The binder covers a largely helical surface of the regulatory protein RecX from Bacteroidia, where lysines and arginines lie among aromatic and aliphatic side chains. The starting design was an 89-residue minibinder with four helices. All structures and binding outcomes described here were predicted by computer, and none was measured.

Target sequence: MNEARDRALRKAKNLCAKSEKCAKDIKEKLRQWEIPIEFYEEIIEALYAGKFLDDLRYAESYVHDKIYLSKWGKQKVAFSLRSKDIADVTIQQALQEIDSERYEKGLLELLQKKEKSVKAKSVYEKKAKLIRFGVSRGFSMSEIDKILNEIV

Starting binder sequence: SELPGYSPEENLLIAGLAENPDIQTPEEAIQRYADELKQFAAEMGDDDLISKAFINQTAGLLGGFAIRLFGDEENKDAVVAEMQERARQ

Backbone model:
């Protein structure tokens, strides 16, 4: 019986109770707590078995925060979740849950605000700058084009 | 709008070249767009490591298109000139 392992598991459960975590978050904490790496797999498995970790629940919370509050596009959210080792099928399932009207309204508001500050010699140049801005936020070309034709 | 034979990403590069006619090399174009994307992220407060990695990936995609565009020099000058004319109108 390893007391450090059992303490680490209890601390990890407490972290998960405060907010959703992914397995990568927990592994980083185990590294910071200097837990021997041979305990990582069993700690992570115990957290999944106890439903303290759930990749879909994590992805849904992440998507909600980044899409609605941070105003990220779906491509940036997907990029970020993939970097956290969330499976593609789980990412797409979470993204399907977003309200498309709210998502599009957020993009419209971003582009309208940016248009007020963009400097351009022509309508074509202005449109190109707004598209590059939208792409930098993680929106797809088709999503941007749909909205931008209503503004410029 | 879009020029025939160019992807949306290539058209974004071409528009930037028409705006800045002193850009003469693919390295200059890549740096120009990377700087613009970083500025957009900074304006939005996106200074975390994931946001920086996303911007770097996006700049890398534009870099591939810049290399391709400058490699087709007989086409490049004509396309840039056409876009400059459209920008003046």
């Amino acid at each position: 019986m390893n007391e450090a392992r059992d303490r680490a598991l209890r601390k990890a459960k407490n972290l998960c109770a405060k907010s959703e975590k992914c397995a990568k978050d927990i592994k980083e904490k185990l590294r910071q707590w200097e837990i021997p790496i041979e305990f990582y797999e069993e700690i992570i498995e115990a957290l999944y078995a106890g439903k303290f970790l759930d990749d879909l629940r994590y992805a849904e919370s992440y998507v909600h925060d980044k899409i609605y509050l941070s105003k990220w596009g779906k491509q940036k959210v997907a990029f970020s979740l993939r970097s956290k080792d969330i499976a593609d099928v789980t990412i797409q399932q979470a993204l399907q849950e977003i309200d498309s009207e709210r998502y599009e309204k957020g993009l419209l508001e971003l582009l309208q605000k940016k248009e007020k500050s963009v400097k351009a010699k022509s309508v074509y140049e202005k449109k190109a700058k707004l598209i590059r801005f939208g792409v930098s936020r993680g929106f797809s070309m088709s999503e941007i084009d749909k909205i931008l034709n209503e503004i410029v | 709008s879009e020029l025939p034979g160019y992807s949306p990403e290539e058209n974004l590069l071409i528009a930037g070249l028409a705006e800045n006619p002193d850009i003469q090399t693919p390295e200059e174009a890549i740096q120009r767009y990377a700087d613009e994307l970083k500025q957009f992220a900074a304006e939005m407060g996106d200074d975390d490591l994931i946001s920086k990695a996303f911007i770097n990936q996006t700049a890398g995609l534009l870099g591939g298109f810049a290399i391709r565009l400058f490699g087709d020099e007989e086409n490049k000058d004509a396309v840039v000139a056409e876009m400059q004319e459209r920008a003046r109108q």

Each candidate was made by substituting binder residues in the best design so far and was compared with that design. RecX residues are always marked as the target's.

## Candidate 1

Glu36→Leu + Phe40→Met + Ile55→Ser gave a far poorer predicted binder. In helix 2, Glu36 had formed a salt bridge with target Arg132, while Phe40 lay against target Lys114, Arg132, Phe133 and Ser136. Ile55 had also met target Ser136. Losing a charge and a ring plausibly undermined this patch, but no reliable complex emerged.

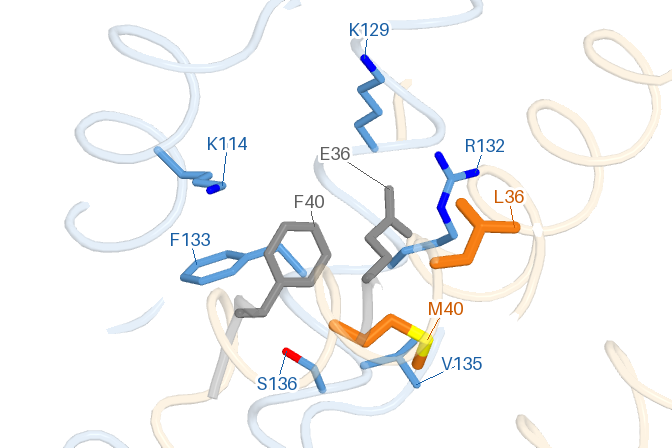
Phe40→Met and Glu36→Leu overlaid on the earlier pose near target Arg132 and Phe133, with old side chains gray, new ones orange and target residues blue. Each close-up shows one of several predicted models, with close polar atoms joined by dashes; the discussion ignores those that don't recur across predictions.

## Candidate 2

Leu37→Phe + Ile50→Gln left predicted binding about the same and was not kept. Phe37 rested against target Arg132 and Ser136, which leucine had only grazed, while Gln50 retained target Ser80 but lost target Phe79. Phe40 and Ile55 also left target Ser136, so gains and losses may have cancelled.

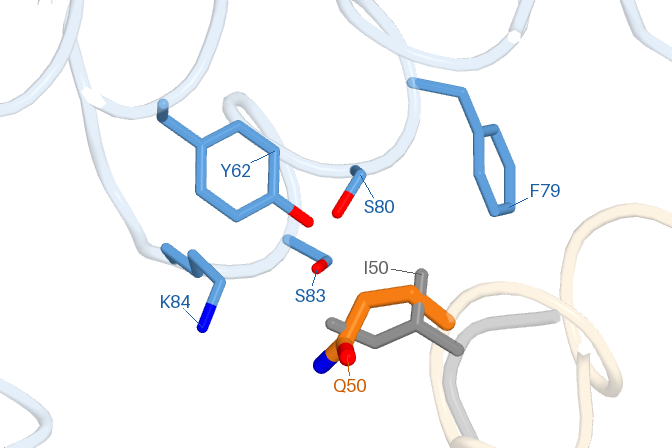
Ile50→Gln near target Phe79 and Ser80.

## Candidate 3

With Glu19→Asp + Glu36→Leu, the design was expected to be a much weaker binder. Both glutamates had paired with target Arg132. Aspartate has less reach and leucine no charge, so the arginine may have lost both acidic partners, although the binder could not be placed with confidence.

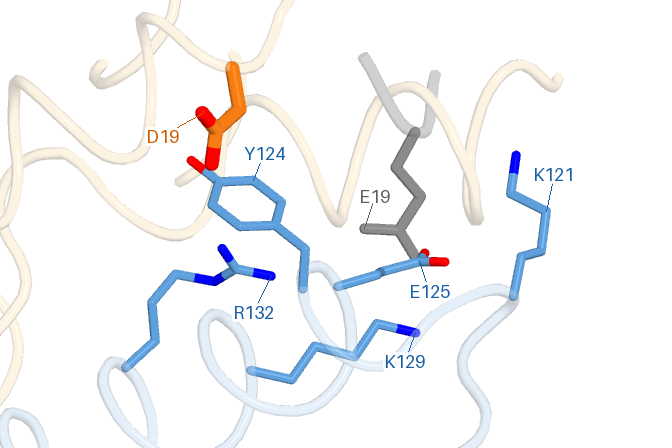
Glu19→Asp overlaid on the earlier pose near target Glu125 and Arg132.

## Candidate 4

Thr58→Val + Lys76→Arg produced a better predicted binder and was carried forward. In helix 3, exchanging threonine's hydroxyl for a methyl turned a marginal contact with target Val135 into nonpolar packing. Binder position 76 made no lasting target contact with either side chain. Val58 offers the more visible explanation, but neither substitution was tested alone.

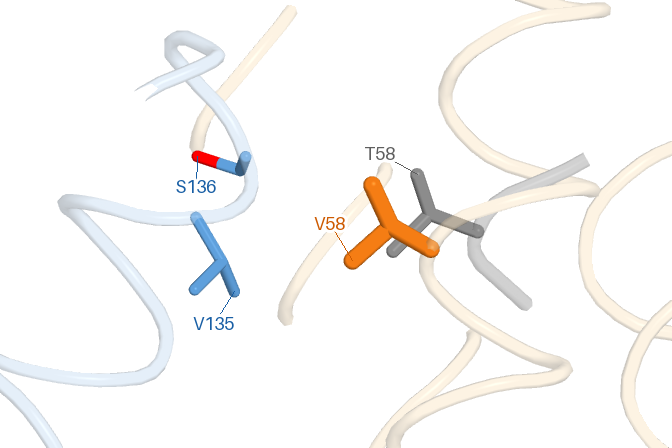
Thr58→Val beside target Val135 and Ser136.

## Candidate 5

Tyr33→Lys + Phe54→Leu + Leu61→Glu made a far poorer predicted binder. Phe54 had spanned target Gln75, Lys76, Phe79 and Gly138, whereas leucine reached only the lysine. Lys33 gave up tyrosine's packing against target Arg132, whose charge might repel it, and position 61 stayed off the interface. The binder shifted, and Glu36 lost its salt bridge.

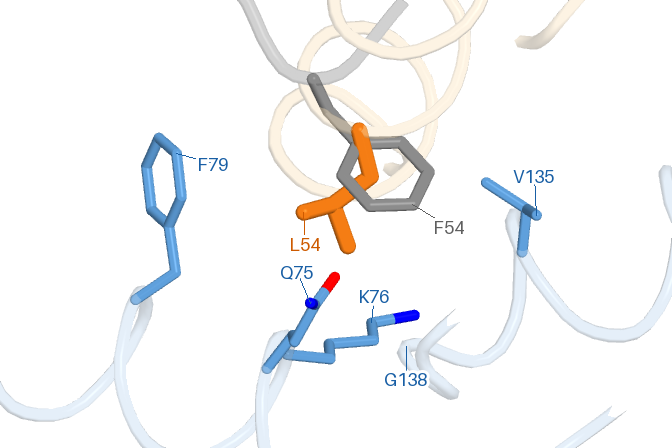
Phe54→Leu near target Lys76 and Phe79, with the old binder overlaid on the new pose.

## Candidate 6

A much weaker binder was expected from Glu43→Trp + Ala53→Gln. Glu43 had paired with target Lys114, and Ala53 had sat against target Phe79. Removing the charge or crowding either site could account for this, though there was no dependable structure to check.

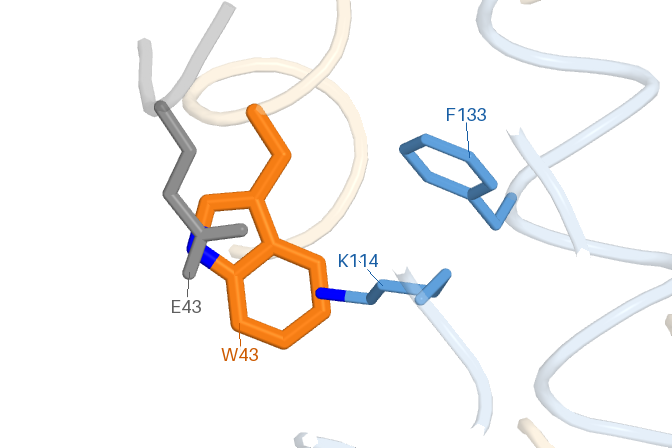
Glu43→Trp overlaid on the earlier pose near target Lys114 and Phe133.

## Candidate 7

Ile50→Pro + Gln57→Lys was a far poorer predicted binder. Both original helix 3 residues had contacted target Phe79 in the starting complex. Proline can distort a helix, and lysine adds positive charge near a basic surface, but the uncertain placement leaves both explanations tentative.

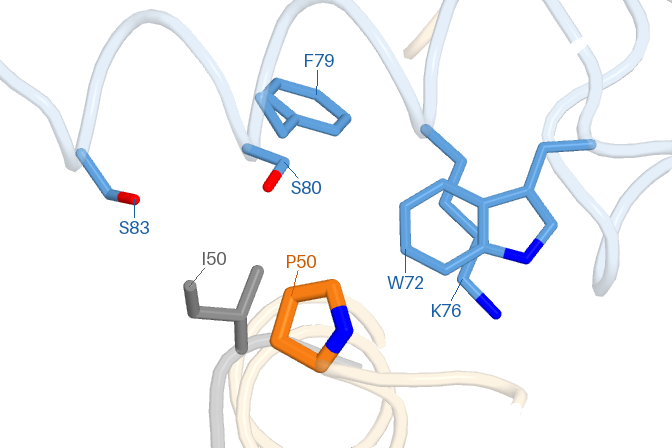
Ile50→Pro near target Phe79 and Ser80.

## Candidate 8

Leu12→Phe + Ser51→Asp was expected to be a weaker binder. Phe12 added target Tyr124 to leucine's contacts, and Asp51 replaced a hydrogen bond to target Lys76 with a salt bridge. Although Phe40 lost target Ser136, these mostly favorable-looking changes do not explain the decline.

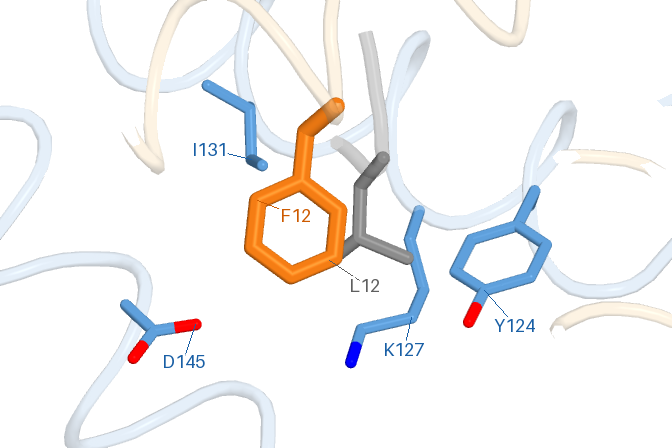
Leu12→Phe near target Tyr124, Lys127 and Ile131.

## Candidate 9

Gly16→Phe + Phe40→Tyr + Val79→Ala yielded a far better predicted binder, which became the best design so far. Gly16 in helix 1 had scarcely reached the target, but Phe16 packed against target Arg132, whose flat, charged end suits an aromatic partner. Tyr40 kept target Lys114, Arg132 and Phe133 while losing target Ser136, and position 79 of the binder stayed off the interface.

Elsewhere, Glu19 gained a salt bridge to target Arg132, and Val58 left target Val135. Fuller enclosure of the arginine is a plausible reason for the gain, though the substitutions were not separated.

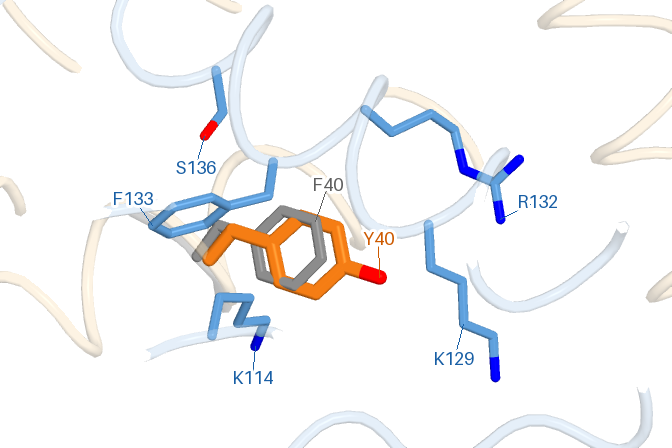
Phe40→Tyr among target Lys114, Arg132 and Phe133.

## Candidate 10

Glu9→Met + Phe16→Gln + Tyr33→Gln resulted in a far poorer predicted binder. Met9 preserved the contact with target Met141, but neither glutamine reproduced the packing of the rings on target Arg132. This suggests that flexible amides cover the arginine poorly.

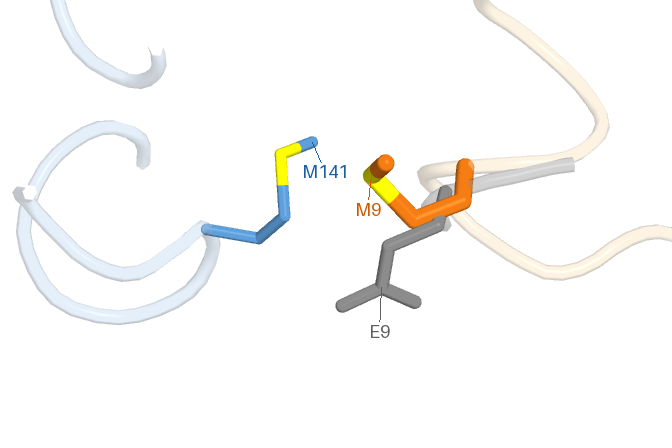
Glu9→Met beside target Met141.

## Candidate 11

After Pro8→Arg + Glu19→Gly + Glu36→Met, a much weaker binder was expected. Arg8 kept target Met141 and gained a salt bridge to target Asp145, but both bridges to target Arg132 disappeared. Met36 still touched that arginine while Leu12, Phe16 and Tyr33 lost it, hinting that charge pairing helped position it for packing.

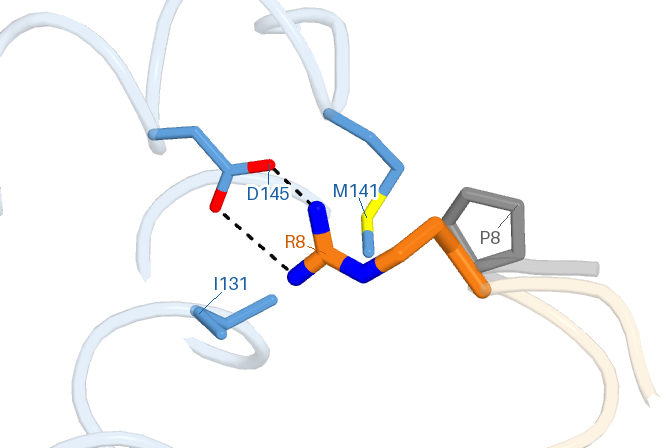
Pro8→Arg near target Met141 and Asp145.

## Candidate 12

Leu12→Asp + Glu19→Arg + Arg86→Val gave a poorer predicted binder. Asp12 paired with target Arg132, Arg19 paired with target Glu125, and Val86 stayed against target Tyr124. The new salt bridges may not have repaid the loss of leucine's nonpolar contacts with target Ala128, Ile131 and Met141.

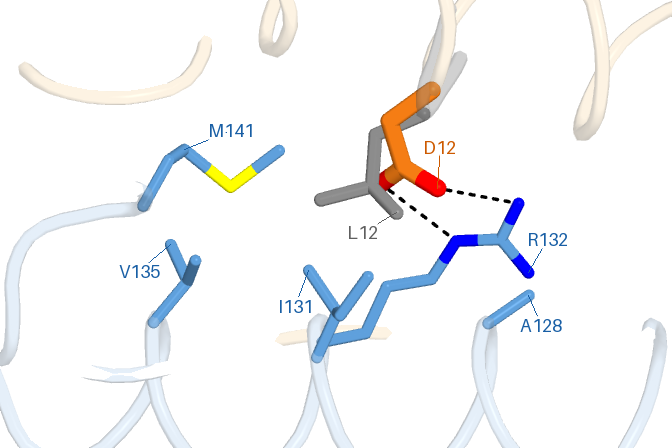
Leu12→Asp near target Ala128, Ile131 and Arg132.

## Candidate 13

The Glu9→Asn + Glu36→Leu candidate was expected to be a weaker binder. Asn9 still met target Met141, whereas Leu36 lost the salt bridge and only brushed target Arg132. Phe16 also lost that arginine, again consistent with an acid at position 36 supporting the nearby packing.

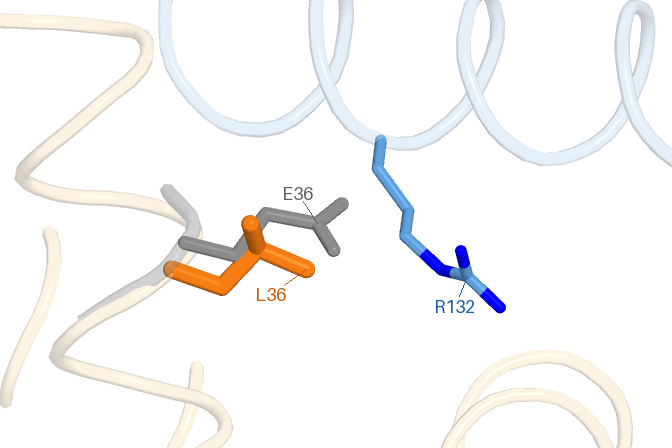
Glu36→Leu beside target Arg132.

## Candidate 14

Glu2→Trp + Leu12→Asn + Glu19→Tyr was a comparable predicted binder and was not adopted. Trp2 brought a previously unengaged loop position onto target Lys127 and Ile131. Asn12 packed less widely than leucine but hydrogen-bonded to the backbone of target Ala128. Tyr19 traded the bridge to target Arg132 for a hydrogen bond to target Ser122. These new contacts may have offset the losses.

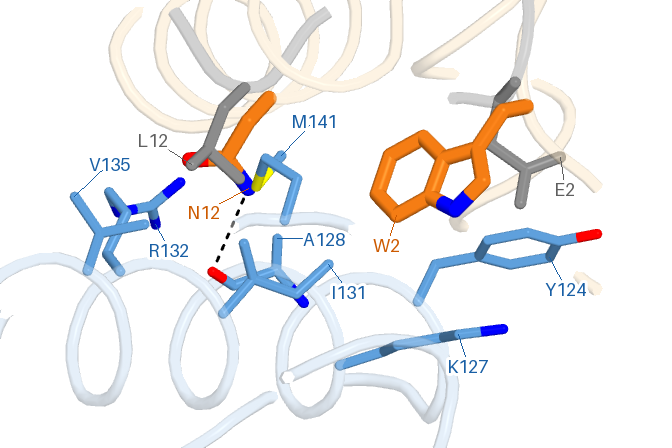
Leu12→Asn and Glu2→Trp near target Lys127, Ala128 and Ile131.

## Candidate 15

A far poorer predicted binder came from Glu9→Lys + Leu12→Glu + Phe54→Arg. Glu9 and Leu12 had both touched target Met141, and Phe54 had lain against target Lys76 and Phe79. No trustworthy arrangement was found, but charging two nonpolar contact positions, one beside a like-charged lysine, was probably costly.

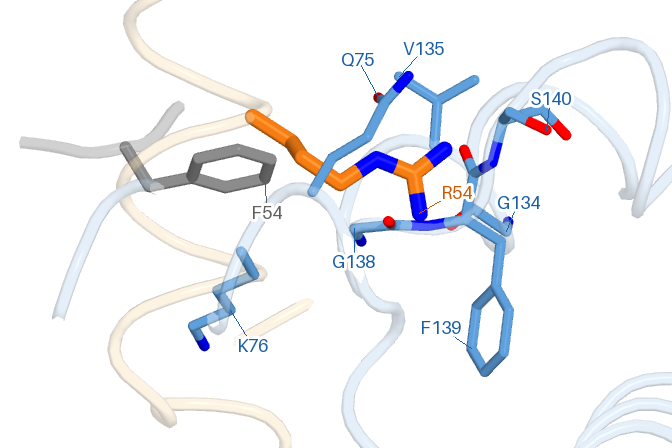
Phe54→Arg overlaid on the earlier pose near target Gln75, Lys76 and Gly138.

## Candidate 16

Tyr33→Ser + Leu37→Asn + Arg86→Gln was expected to be a much weaker binder. Ser33 made no stable target contact, Asn37 kept only target Ser136, and Gln86 largely withdrew from target Tyr124. Positions 33, 37 and 40 all stopped packing against target Arg132, a likely contributor.

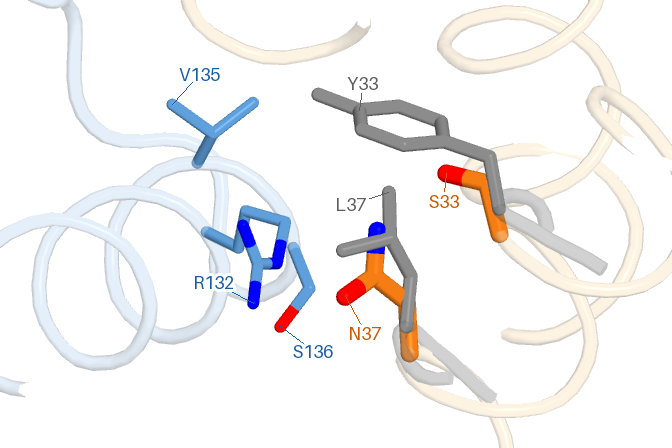
Leu37→Asn and Tyr33→Ser near target Arg132 and Ser136.

## Candidate 17

Tyr40→Ser + Phe54→Tyr + Gln57→Ala made a poorer predicted binder. Tyr54 retained phenylalanine's partners, and Ala57 still met target Phe79. Ser40, however, lost target Arg132 and barely reached target Lys114 and Phe133, so the missing ring is the likeliest cause.

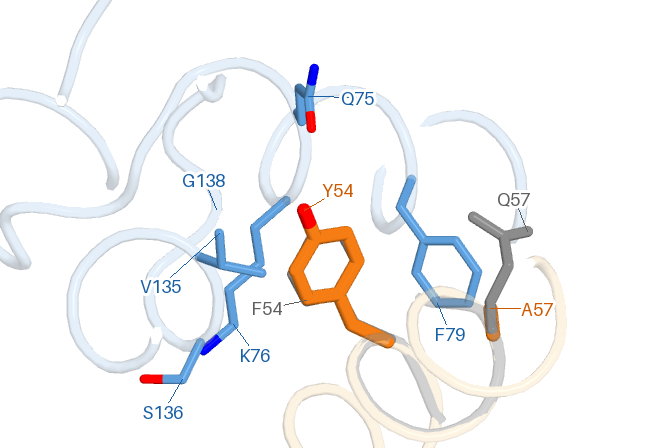
Phe54→Tyr and Gln57→Ala near target Lys76 and Phe79.

## The resulting design

Candidate 9 was the best overall and a far better predicted binder than the start. It carried Gly16→Phe + Phe40→Tyr + Thr58→Val + Lys76→Arg + Val79→Ala.

Final binder sequence: SELPGYSPEENLLIAFLAENPDIQTPEEAIQRYADELKQYAAEMGDDDLISKAFINQVAGLLGGFAIRLFGDEENRDAAVAEMQERARQ

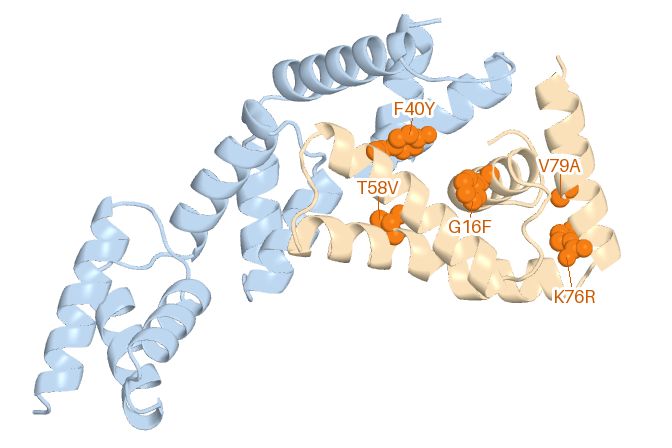
The final complex, with the target pale blue, the binder pale orange and side chains that differ from the start as orange spheres.

Because substitutions always came in groups, preferences at single positions are inferred. The predictions chiefly favor surrounding target Arg132 with aromatic side chains at binder positions 16, 33 and 40 and an acid at 36. They also favor a ring at 54 against target Lys76 and Phe79, and possibly valine at 58. The best design retained Glu43 opposite target Lys114, as well as Asp46, never varied, opposite target Lys76 and Arg137.

Positions 12 and 19 appeared more adaptable, accepting neutral polar residues alongside Trp2, although candidates with an acid at 12 fared poorly. The predictions argue against replacing the interface rings with small, flexible or charged side chains, removing the acid at 36, or giving up established packing for new salt bridges.